# Swapping residues in an antibody against an ArsR family regulator

The target is a bacterial transcriptional regulator of the ArsR family. Its binding site is mostly helical, with a strand and loops at the edges.

Target sequence: MPSTTSQSERLARAFKALSNPNRLRIYQQIKQARVSEMTDSGCKLVDFINSLKVGAPTVSHHIKELVNAGLIRVEKEGKFVTCHLEEDMQWELRAFLDE

The binder is an antibody Fv with a heavy chain (HC) and a light chain (LC), each numbered sequentially rather than by an antibody scheme.

Starting design: VH: QVQLVQSGAEVKKPGASVKVSCKAFGYTLTHHPLHWVRQAPGQGLEWVGWILTNSGLTNYAQKFQGRVTMTRDTSISTAYMELSRLRSDDTAVYYCARVRGGFDSFDIWGQGTMVTVSS VL: DIQMTQSPSSVSASVGDRVTIACRASESIGDRLNWYQQRPGKAPQLLIYAASRLQSGVPSRFSGSGSGTDFTLTINSLQPEDFATYYCQQLNFLSSTFGGGTKLEIK

Backbone model:
């Protein structure tokens, strides 16, 4: 069984990553996108540039922070980068808050 | 084609242990939580617990706490459920089931593994 | 623990009939209610999730309704392949509970 300390570190990283309003909005958009499809659903980088009104380097930084926290994953599909929710971490956060 | 394929039937004596495997095909095991559910002959479905297949974090129904261990080996896309100190009332078909992305439901089930515990 | 009470435990019906199966939760579960079909000797299959949403590939004669504590699965114009056992399920992030099942038999 993973230790309580190990879970605390995972949760702390996740909450820290979500404490930024732009990262929170990105995470919420990825959540909304997955509800419409079970597989290969995701958001493209350009979607966040448009919705957040910030440049591509800023969006890429936020995506990297969310990836490093285990909240999302990215996949390259040709020329496009798509973002998907990490269902394990989403489940862990919800389970923690319901305890 | 997305599917979960489980190990074959087992016959065990009381007091022994059984380890059932569940291999994922057509999807990435670590992208979905996995649950285990059992069904005694002629009875309904009983939840055993879940494993978060990426982190390895587990949660078990109280009835099984201390007797069940759920693990996974991501390198071979396989999850396991081990049940120890078997009793005759552990005789059941054991299923693995994945959680649907986006909604909390079991969209893909393994075919089931019959575990028979008899003297 | 949330108890799920399913009724009736069995029902006899003919092809073409409309069948309604009820499921009641011991406390409010919002719309976190799933329905599964299990044919003899087979694994369960998801029919309805989030109380009323049809799983891909499920015929439109199946419908689900309800929220909170009272839920219903309806099969319109029963077909031969619909004779099976049906289970409701609540699933939250800590645990899951299934109803006792409803066996649908040919009359």
């Amino acid at each position: 069984m993973p230790s309580t300390t190990s879970q605390s570190e995972r949760l702390a990283r996740a909450f820290k990553a979500l404490s930024n309003p732009n990262r929170l909005r990105i995470y919420q958009q990825i959540k909304q996108a997955r509800v419409s499809e079970m597989t290969d659903s995701g958001c493209k980088l350009v979607d966040f540039i448009n919705s957040l009104k910030v440049g591509a380097p800023t969006v890429s930084h936020h995506i990297k922070e969310l990836v490093n926290a285990g909240l999302i994953r990215v996949e390259k599909e040709g020329k496009f980068v798509t973002c998907h929710l990490e269902e394990d971490m989403q489940w862990e956060l919800r389970a923690f808050l319901d305890e | 084609q997305v599917q979960l394929v489980q190990s074959g039937a087992e016959v065990k004596k009381p007091g022994a242990s059984v380890k059932v495997s569940c291999k994922a095909f057509g999807y990435t095991l670590t992208h979905h939580p996995l649950h285990w559910v059992r069904q005694a002959p002629g009875q309904g479905l009983e939840w055993v617990g879940w494993i978060l297949t990426n982190s390895g974090l587990t949660n078990y129904a109280q009835k099984f706490q201390g007797r069940v261990t759920m693990t996974r080996d991501t390198s071979i896309s396989t999850a396991y459920m081990e049940l120890s100190r078997l009793r005759s009332d552990d005789t059941a078909v054991y299923y693995c089931a994945r959680v649907r992305g986006g909604f909390d439901s079991f969209d893909i089930w393994g075919q089931g593994t019959m575990v028979t515990v008899s003297s | 623990d949330i108890q799920m009470t399913q009724s009736p435990s069995s029902v006899s019906a003919s092809v073409g009939d409309r069948v309604t199966i009820a499921c009641r939760a011991s406390e409010s579960i919002g719309d976190r209610l799933n329905w599964y079909q299990q044919r003899p000797g087979k694994a369960p299959q998801l029919l309805i999730y989030a109380a009323s949403r049809l799983q891909s590939g499920v015929p439109s004669r199946f419908s689900g309704s309800g929220s909170g504590t009272d839920f219903t699965l309806t099969i319109n114009s029963l077909q031969p392949e619909d004779f099976a056992t049906y289970y409701c399920q609540q699933l939250n992030f800590l645990s899951s509970t299934f109803g006792g099942g409803t066996k649908l038999e040919i009359k």

At the start, loops from both chains surround target W91, while the second HC loop also meets the acidic target residues D88 and E92. All structures and binding outcomes here come from a prediction model, not from measurement. Each variant is compared with the reference, the best design up to that point.

## What does HC T53→R / G101→Y do?

The calculation strongly disfavors this pair. In the reference, HC T53 hydrogen-bonds to target D88 through its backbone, and HC G101 grazes target E87. The variant has no reliable modelled placement, so its contacts are unknown. Larger side chains may crowd the interface, but either swap could be responsible.

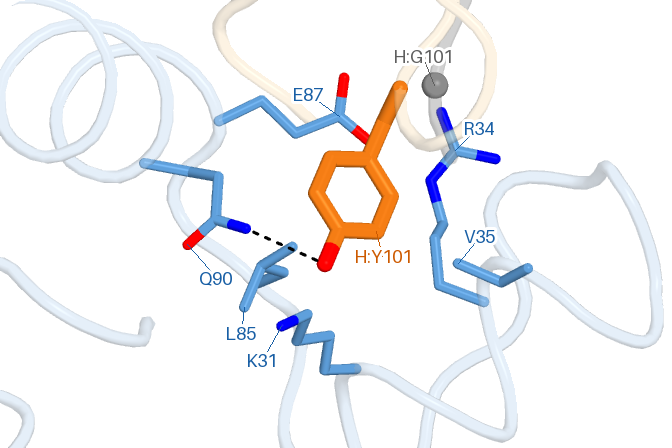
HC G101→Y is shown with target R34, V35, E87 and Q90, with the old residue in gray, the new one in orange and the target's residues in blue. Only one of the repeated predictions is pictured each time, with dashes for its possible hydrogen bonds; the text follows the consensus of the predictions, so the two can differ.

## How does HC T53→L fare?

HC T53→L comes out about level in the prediction, and threonine stays. Leucine keeps the same hydrogen bond to target D88, and HC H35 gains contact with target W91. Because the bond uses the binder's backbone, it plausibly survives a change of side chain.

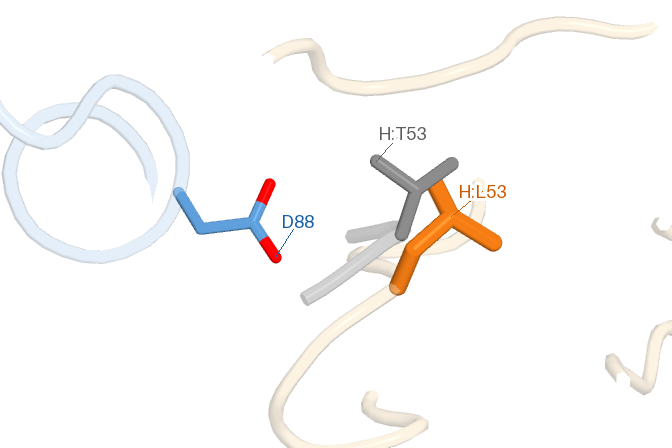
HC T53→L appears beside target D88.

## What happens with HC H31→E?

HC H31→E is expected to hurt. The histidine lies against target R73 and hydrogen-bonds to it. Glutamate might seem a natural partner for arginine, yet the model cannot place this variant with confidence. The fit of the histidine ring may matter more than an opposite charge.

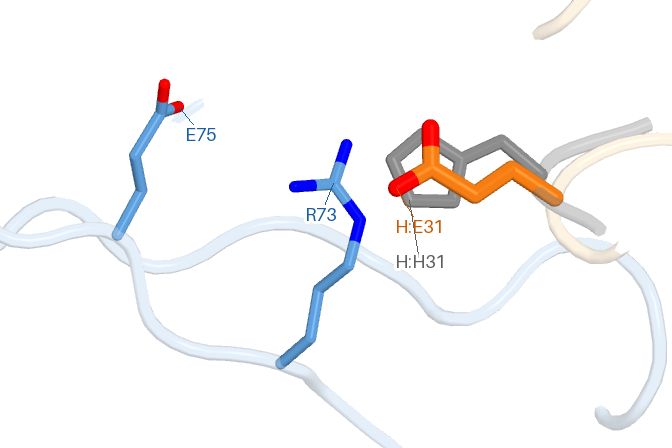
HC H31→E is drawn with target R73 and E75.

## And HC T30→N / H31→E together?

This combination also comes out behind in the prediction. HC T30 only skims target E86 and D88, whereas HC H31 engages target R73 directly. There is no dependable pose to inspect. Since HC H31→E is unfavorable alone, the simplest reading is that the neighboring asparagine fails to compensate.

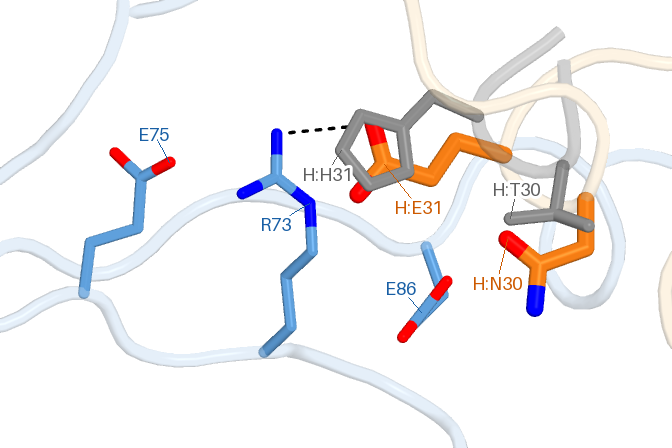
HC T30→N / H31→E is shown near target R73, E75 and E86.

## Where does HC H32→R / L57→D land?

The two swaps are computed to be highly unfavorable. In the reference, HC H32 has only marginal contact with target D88, and HC L57 rests against target E92. The new arrangement is uncertain. An aspartate beside that glutamate could be repelled, although the arginine's share cannot be separated out.

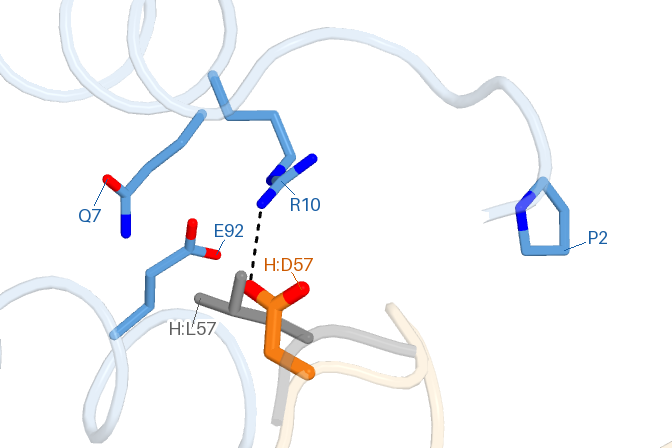
HC L57→D appears with target Q7, R10 and E92.

## What does LC F93→Y change?

LC F93→Y is favored by the calculation and enters the reference. The phenylalanine lies against target W91, R94, A95 and D98. Tyrosine keeps that packing except at D98, and its backbone now hydrogen-bonds to target W91. Meanwhile, the salt bridge from HC D104 to target R94 disappears. The added hydroxyl may seat the aromatic residue differently, in a way that outweighs those losses.

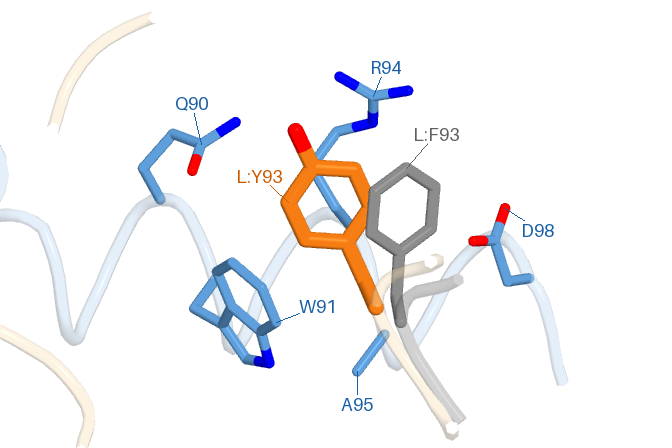
LC F93→Y is shown among target W91, R94, A95 and D98.

## How does HC N54→S compare?

HC N54→S comes out ahead in the prediction and is carried forward with LC Y93. Like asparagine, serine touches target D88 and forms a backbone hydrogen bond to it, but it adds a side-chain bond as well. A short hydroxyl group seems well placed to reach this carboxylate. The gain comes despite lost hydrogen bonds from the HC S55 backbone to target D88 and from LC Y49 to target E37.

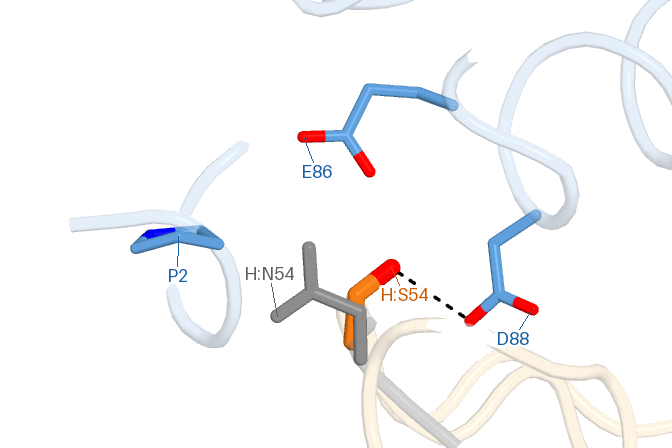
HC N54→S is drawn with target P2, E86 and D88.

## What about HC L52→Y?

HC L52→Y is expected to hurt badly. The leucine nestles against target D88, W91 and E92, in the middle of the site. With tyrosine there, the model settles on no trustworthy complex. The space may suit leucine's particular shape, leaving little room for a rigid ring.

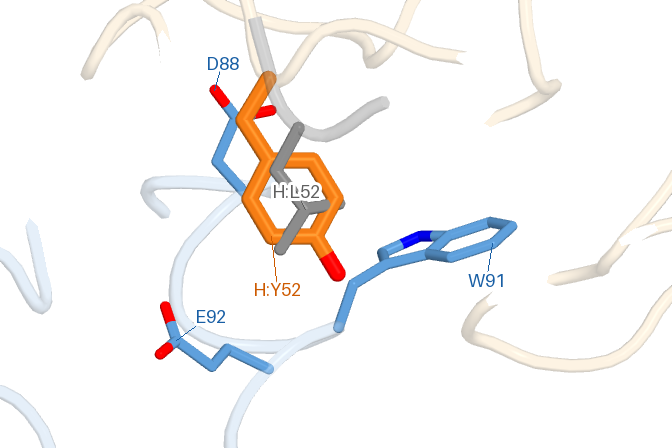
HC L52→Y appears among target D88, W91 and E92.

## What follows from HC R100→G / LC Y93→K?

This variant falls far behind in the prediction. In the current reference, LC Y93 contacts target W91, R94 and A95 and hydrogen-bonds to W91 and R94. Lysine touches only target D98. HC R100 has no consistent target partner, and glycine just brushes target E87.

The salt bridge between HC D104 and target R94 returns, and LC Y49 gains packing and a hydrogen bond at target S36, without rescuing the variant. Losing the aromatic ring is a likely cost, though glycine could also loosen the HC loop.

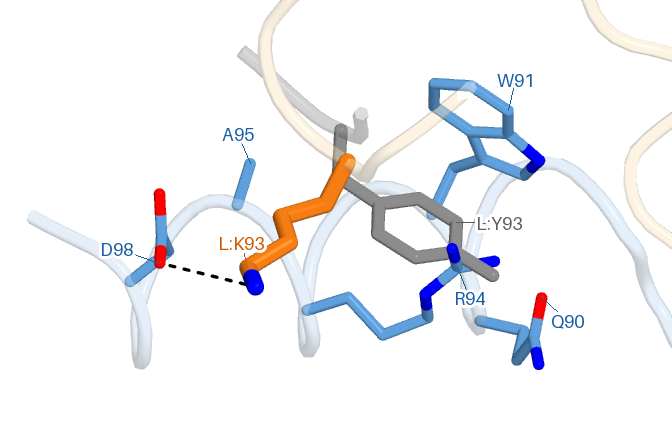
LC Y93→K is shown with target W91, R94, A95 and D98.

## How does HC G101→T / LC L94→F turn out?

The pair is heavily disfavored by the calculation. HC G101 lightly touches target R34 and E87, and threonine makes firmer contact with R34. LC L94 lies along target A95, D98 and E99, and phenylalanine gives up A95. Elsewhere, HC D104 regains its salt bridge to target R94, and LC Y93 reaches target D98. These mixed changes do not readily explain so large a drop.

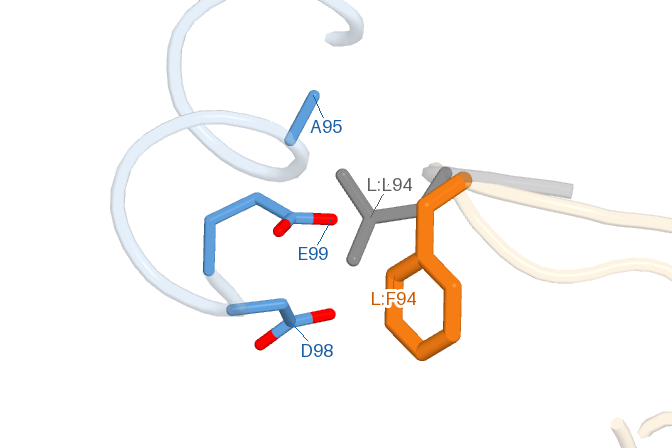
LC L94→F is drawn beside target A95, D98 and E99.

## What is the effect of HC L52→I / F103→L?

These swaps are computed to be very unfavorable, conservative as they look. In the reference, HC L52 meets target D88, W91 and E92, and HC F103 leans on target V35. The variant cannot be positioned reliably. Both replacements are still hydrophobic, which suggests that shape matters at one or both positions.

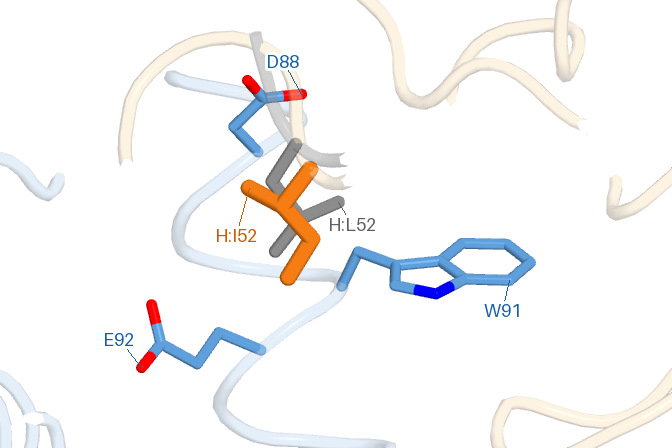
HC L52→I appears with target D88, W91 and E92.

## Where does HC P33→N / R100→Q stand?

The prediction puts this pair far behind. HC P33 sits against target E87 and W91, while HC R100 makes no lasting contact with the target. No credible pose emerges for the variant. Replacing proline may remove both packing and loop rigidity, but the arginine could have a structural role too.

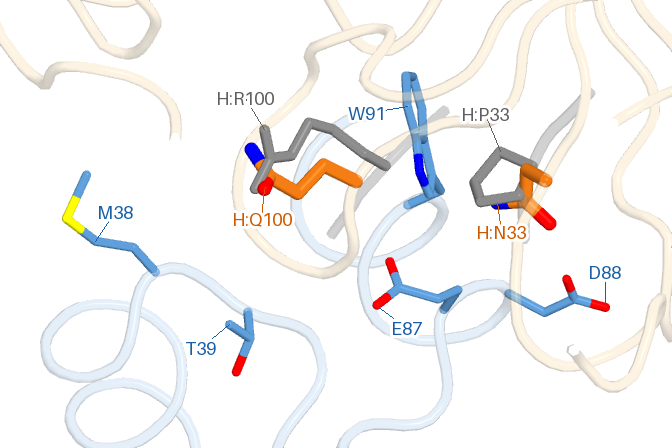
HC P33→N / R100→Q is shown with target M38, E87, D88 and W91.

## What does HC L52→K do?

HC L52→K is strongly disfavored by the calculation. Lysine might be expected to suit target D88 and E92, but the leucine it replaces also presses against target W91, and the variant's own placement is unresolved. Together with the tyrosine result, this points to a need for a close nonpolar fit, even between acidic neighbors.

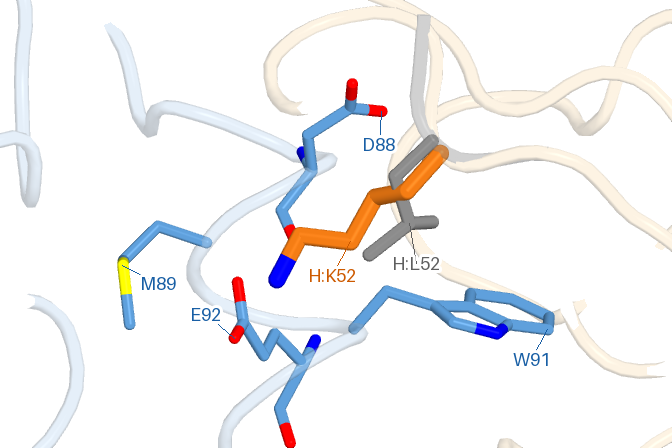
HC L52→K, laid onto the earlier design's pose, is drawn with target D88, M89, W91 and E92.

## How does HC V99→T / G102→E fare?

Together these swaps are expected to hurt. Threonine at HC 99 retains valine's contact with target W91. HC G102 only skirts target R34, V35 and E87, whereas glutamate settles against R34 and V35, and the HC G101 backbone gains a hydrogen bond to target R34. The contacts alone do not explain the result. Burying a polar group or losing glycine's flexibility might carry a cost.

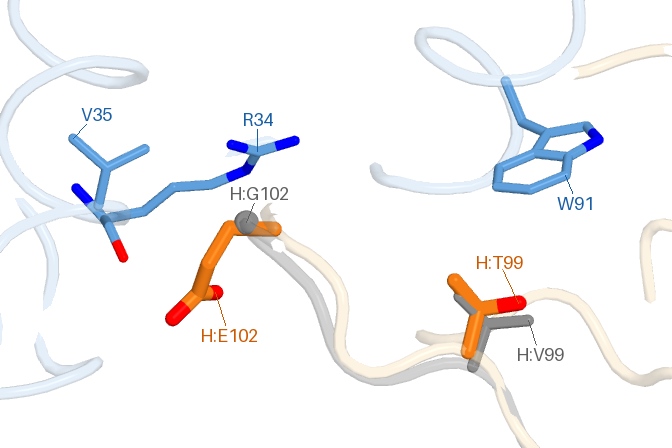
HC V99→T / G102→E appears near target R34, V35 and W91.

## What happens with HC G101→S / F103→L?

This variant trails by a wide margin in the prediction. Serine firms up glycine's faint contact with target E87. However, leucine loses phenylalanine's hold on target V35 and finds no steady substitute, and HC D104 no longer rests on target W91. Both variants containing HC F103→L fare very poorly, hinting that the ring's reach matters, although neither isolates that swap.

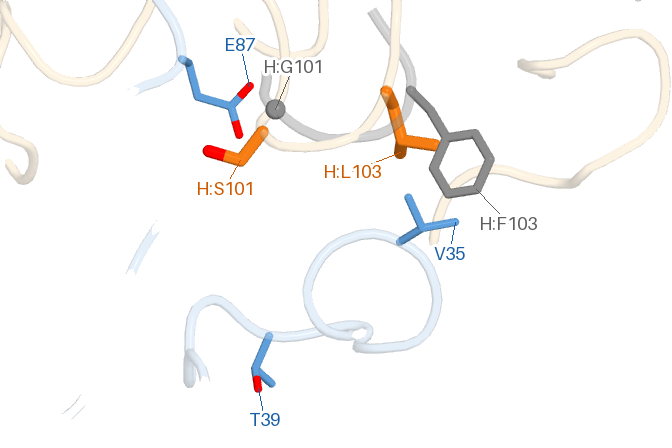
HC G101→S / F103→L is shown with target V35, T39 and E87.

## What comes of HC S55→Y / D104→L?

The pair is computed to be favorable, and both swaps join the reference. HC S55 touches only target R10. Tyrosine keeps that contact and extends across target D88 and E92, hydrogen-bonding to the backbone of D88 and to E92.

At HC 104, leucine lies against target W91 as aspartate does, but offers a nonpolar surface that should suit the tryptophan ring better. Contacts from HC P33 to target E87 and from LC L91 to target W91 are lost. Either swap, or both, could account for the gain.

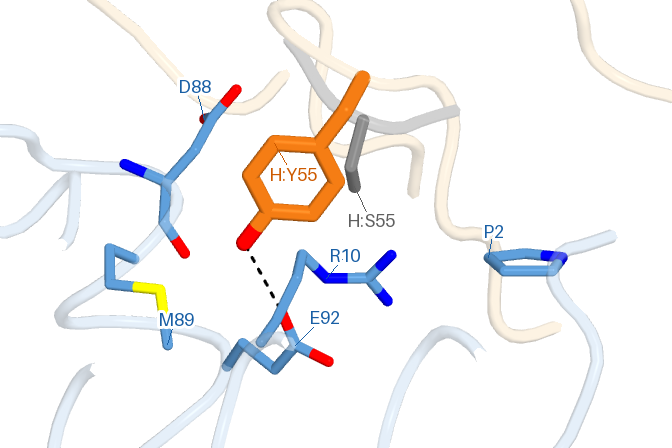
HC S55→Y is drawn with target R10, D88, M89 and E92.

## How does HC S105→L compare?

HC S105→L is computed to be roughly neutral, so the reference keeps serine. Neither side chain has a persistent target contact, which probably explains the indifference. Elsewhere, LC R32 gains a salt bridge to target D98, while HC F103 loses touch with target V35.

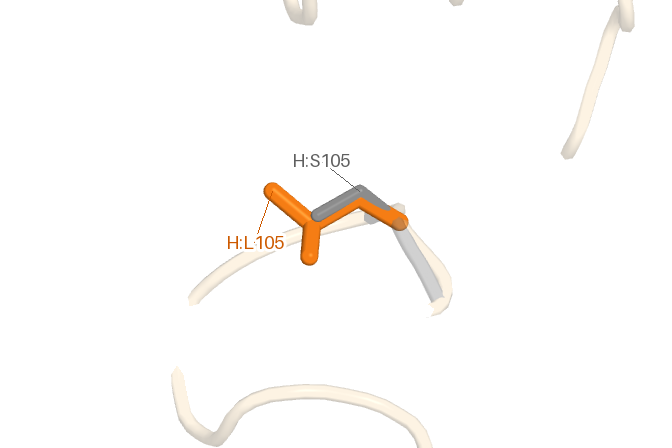
HC S105→L is shown with no target residue close enough to draw.

## The best design and what this target wants

The best design in the series carries HC N54→S / S55→Y / D104→L and LC F93→Y. It comes out far ahead of the start in the prediction, and its interface is modelled with confidence.

Final design: VH: QVQLVQSGAEVKKPGASVKVSCKAFGYTLTHHPLHWVRQAPGQGLEWVGWILTSYGLTNYAQKFQGRVTMTRDTSISTAYMELSRLRSDDTAVYYCARVRGGFLSFDIWGQGTMVTVSS VL: DIQMTQSPSSVSASVGDRVTIACRASESIGDRLNWYQQRPGKAPQLLIYAASRLQSGVPSRFSGSGSGTDFTLTINSLQPEDFATYYCQQLNYLSSTFGGGTKLEIK

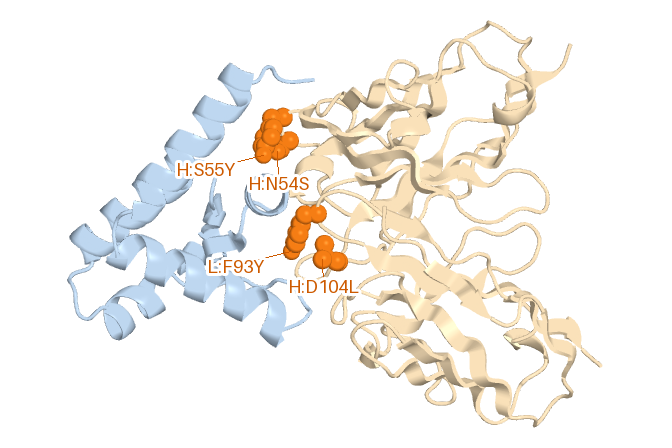
The whole final complex is shown with the target in pale blue, the binder in pale orange and the side chains that differ from the start as orange spheres.

The predictions favor a largely nonpolar, aromatic enclosure for target W91, formed by HC P33, H35, W50, L52, V99 and L104 together with LC Y93. Leucine is preferred at HC 52 over a bulky ring or a charge, and tyrosine is preferred to phenylalanine at LC 93.

At target D88 and E92, they favor neutral hydrogen-bond donors: the backbone at HC 53, a small serine at HC 54, and a tyrosine at HC 55, the last tested only alongside HC L104. Around the rim, the favored design keeps HC H31 on target R73, HC L57 on target E92, HC F103 on target V35 and M38, and LC L94 along target A95, D98 and E99.

The calculations argue against glutamate at HC 31 and tyrosine or lysine at HC 52. With less certainty, because the swaps come in pairs, they also discourage aspartate at HC 57, lysine at LC 93, and replacing HC P33, G101, G102 or F103. Overall, they favor close-fitting side chains and well-placed hydroxyl groups over simply adding contacts or matching opposite charges.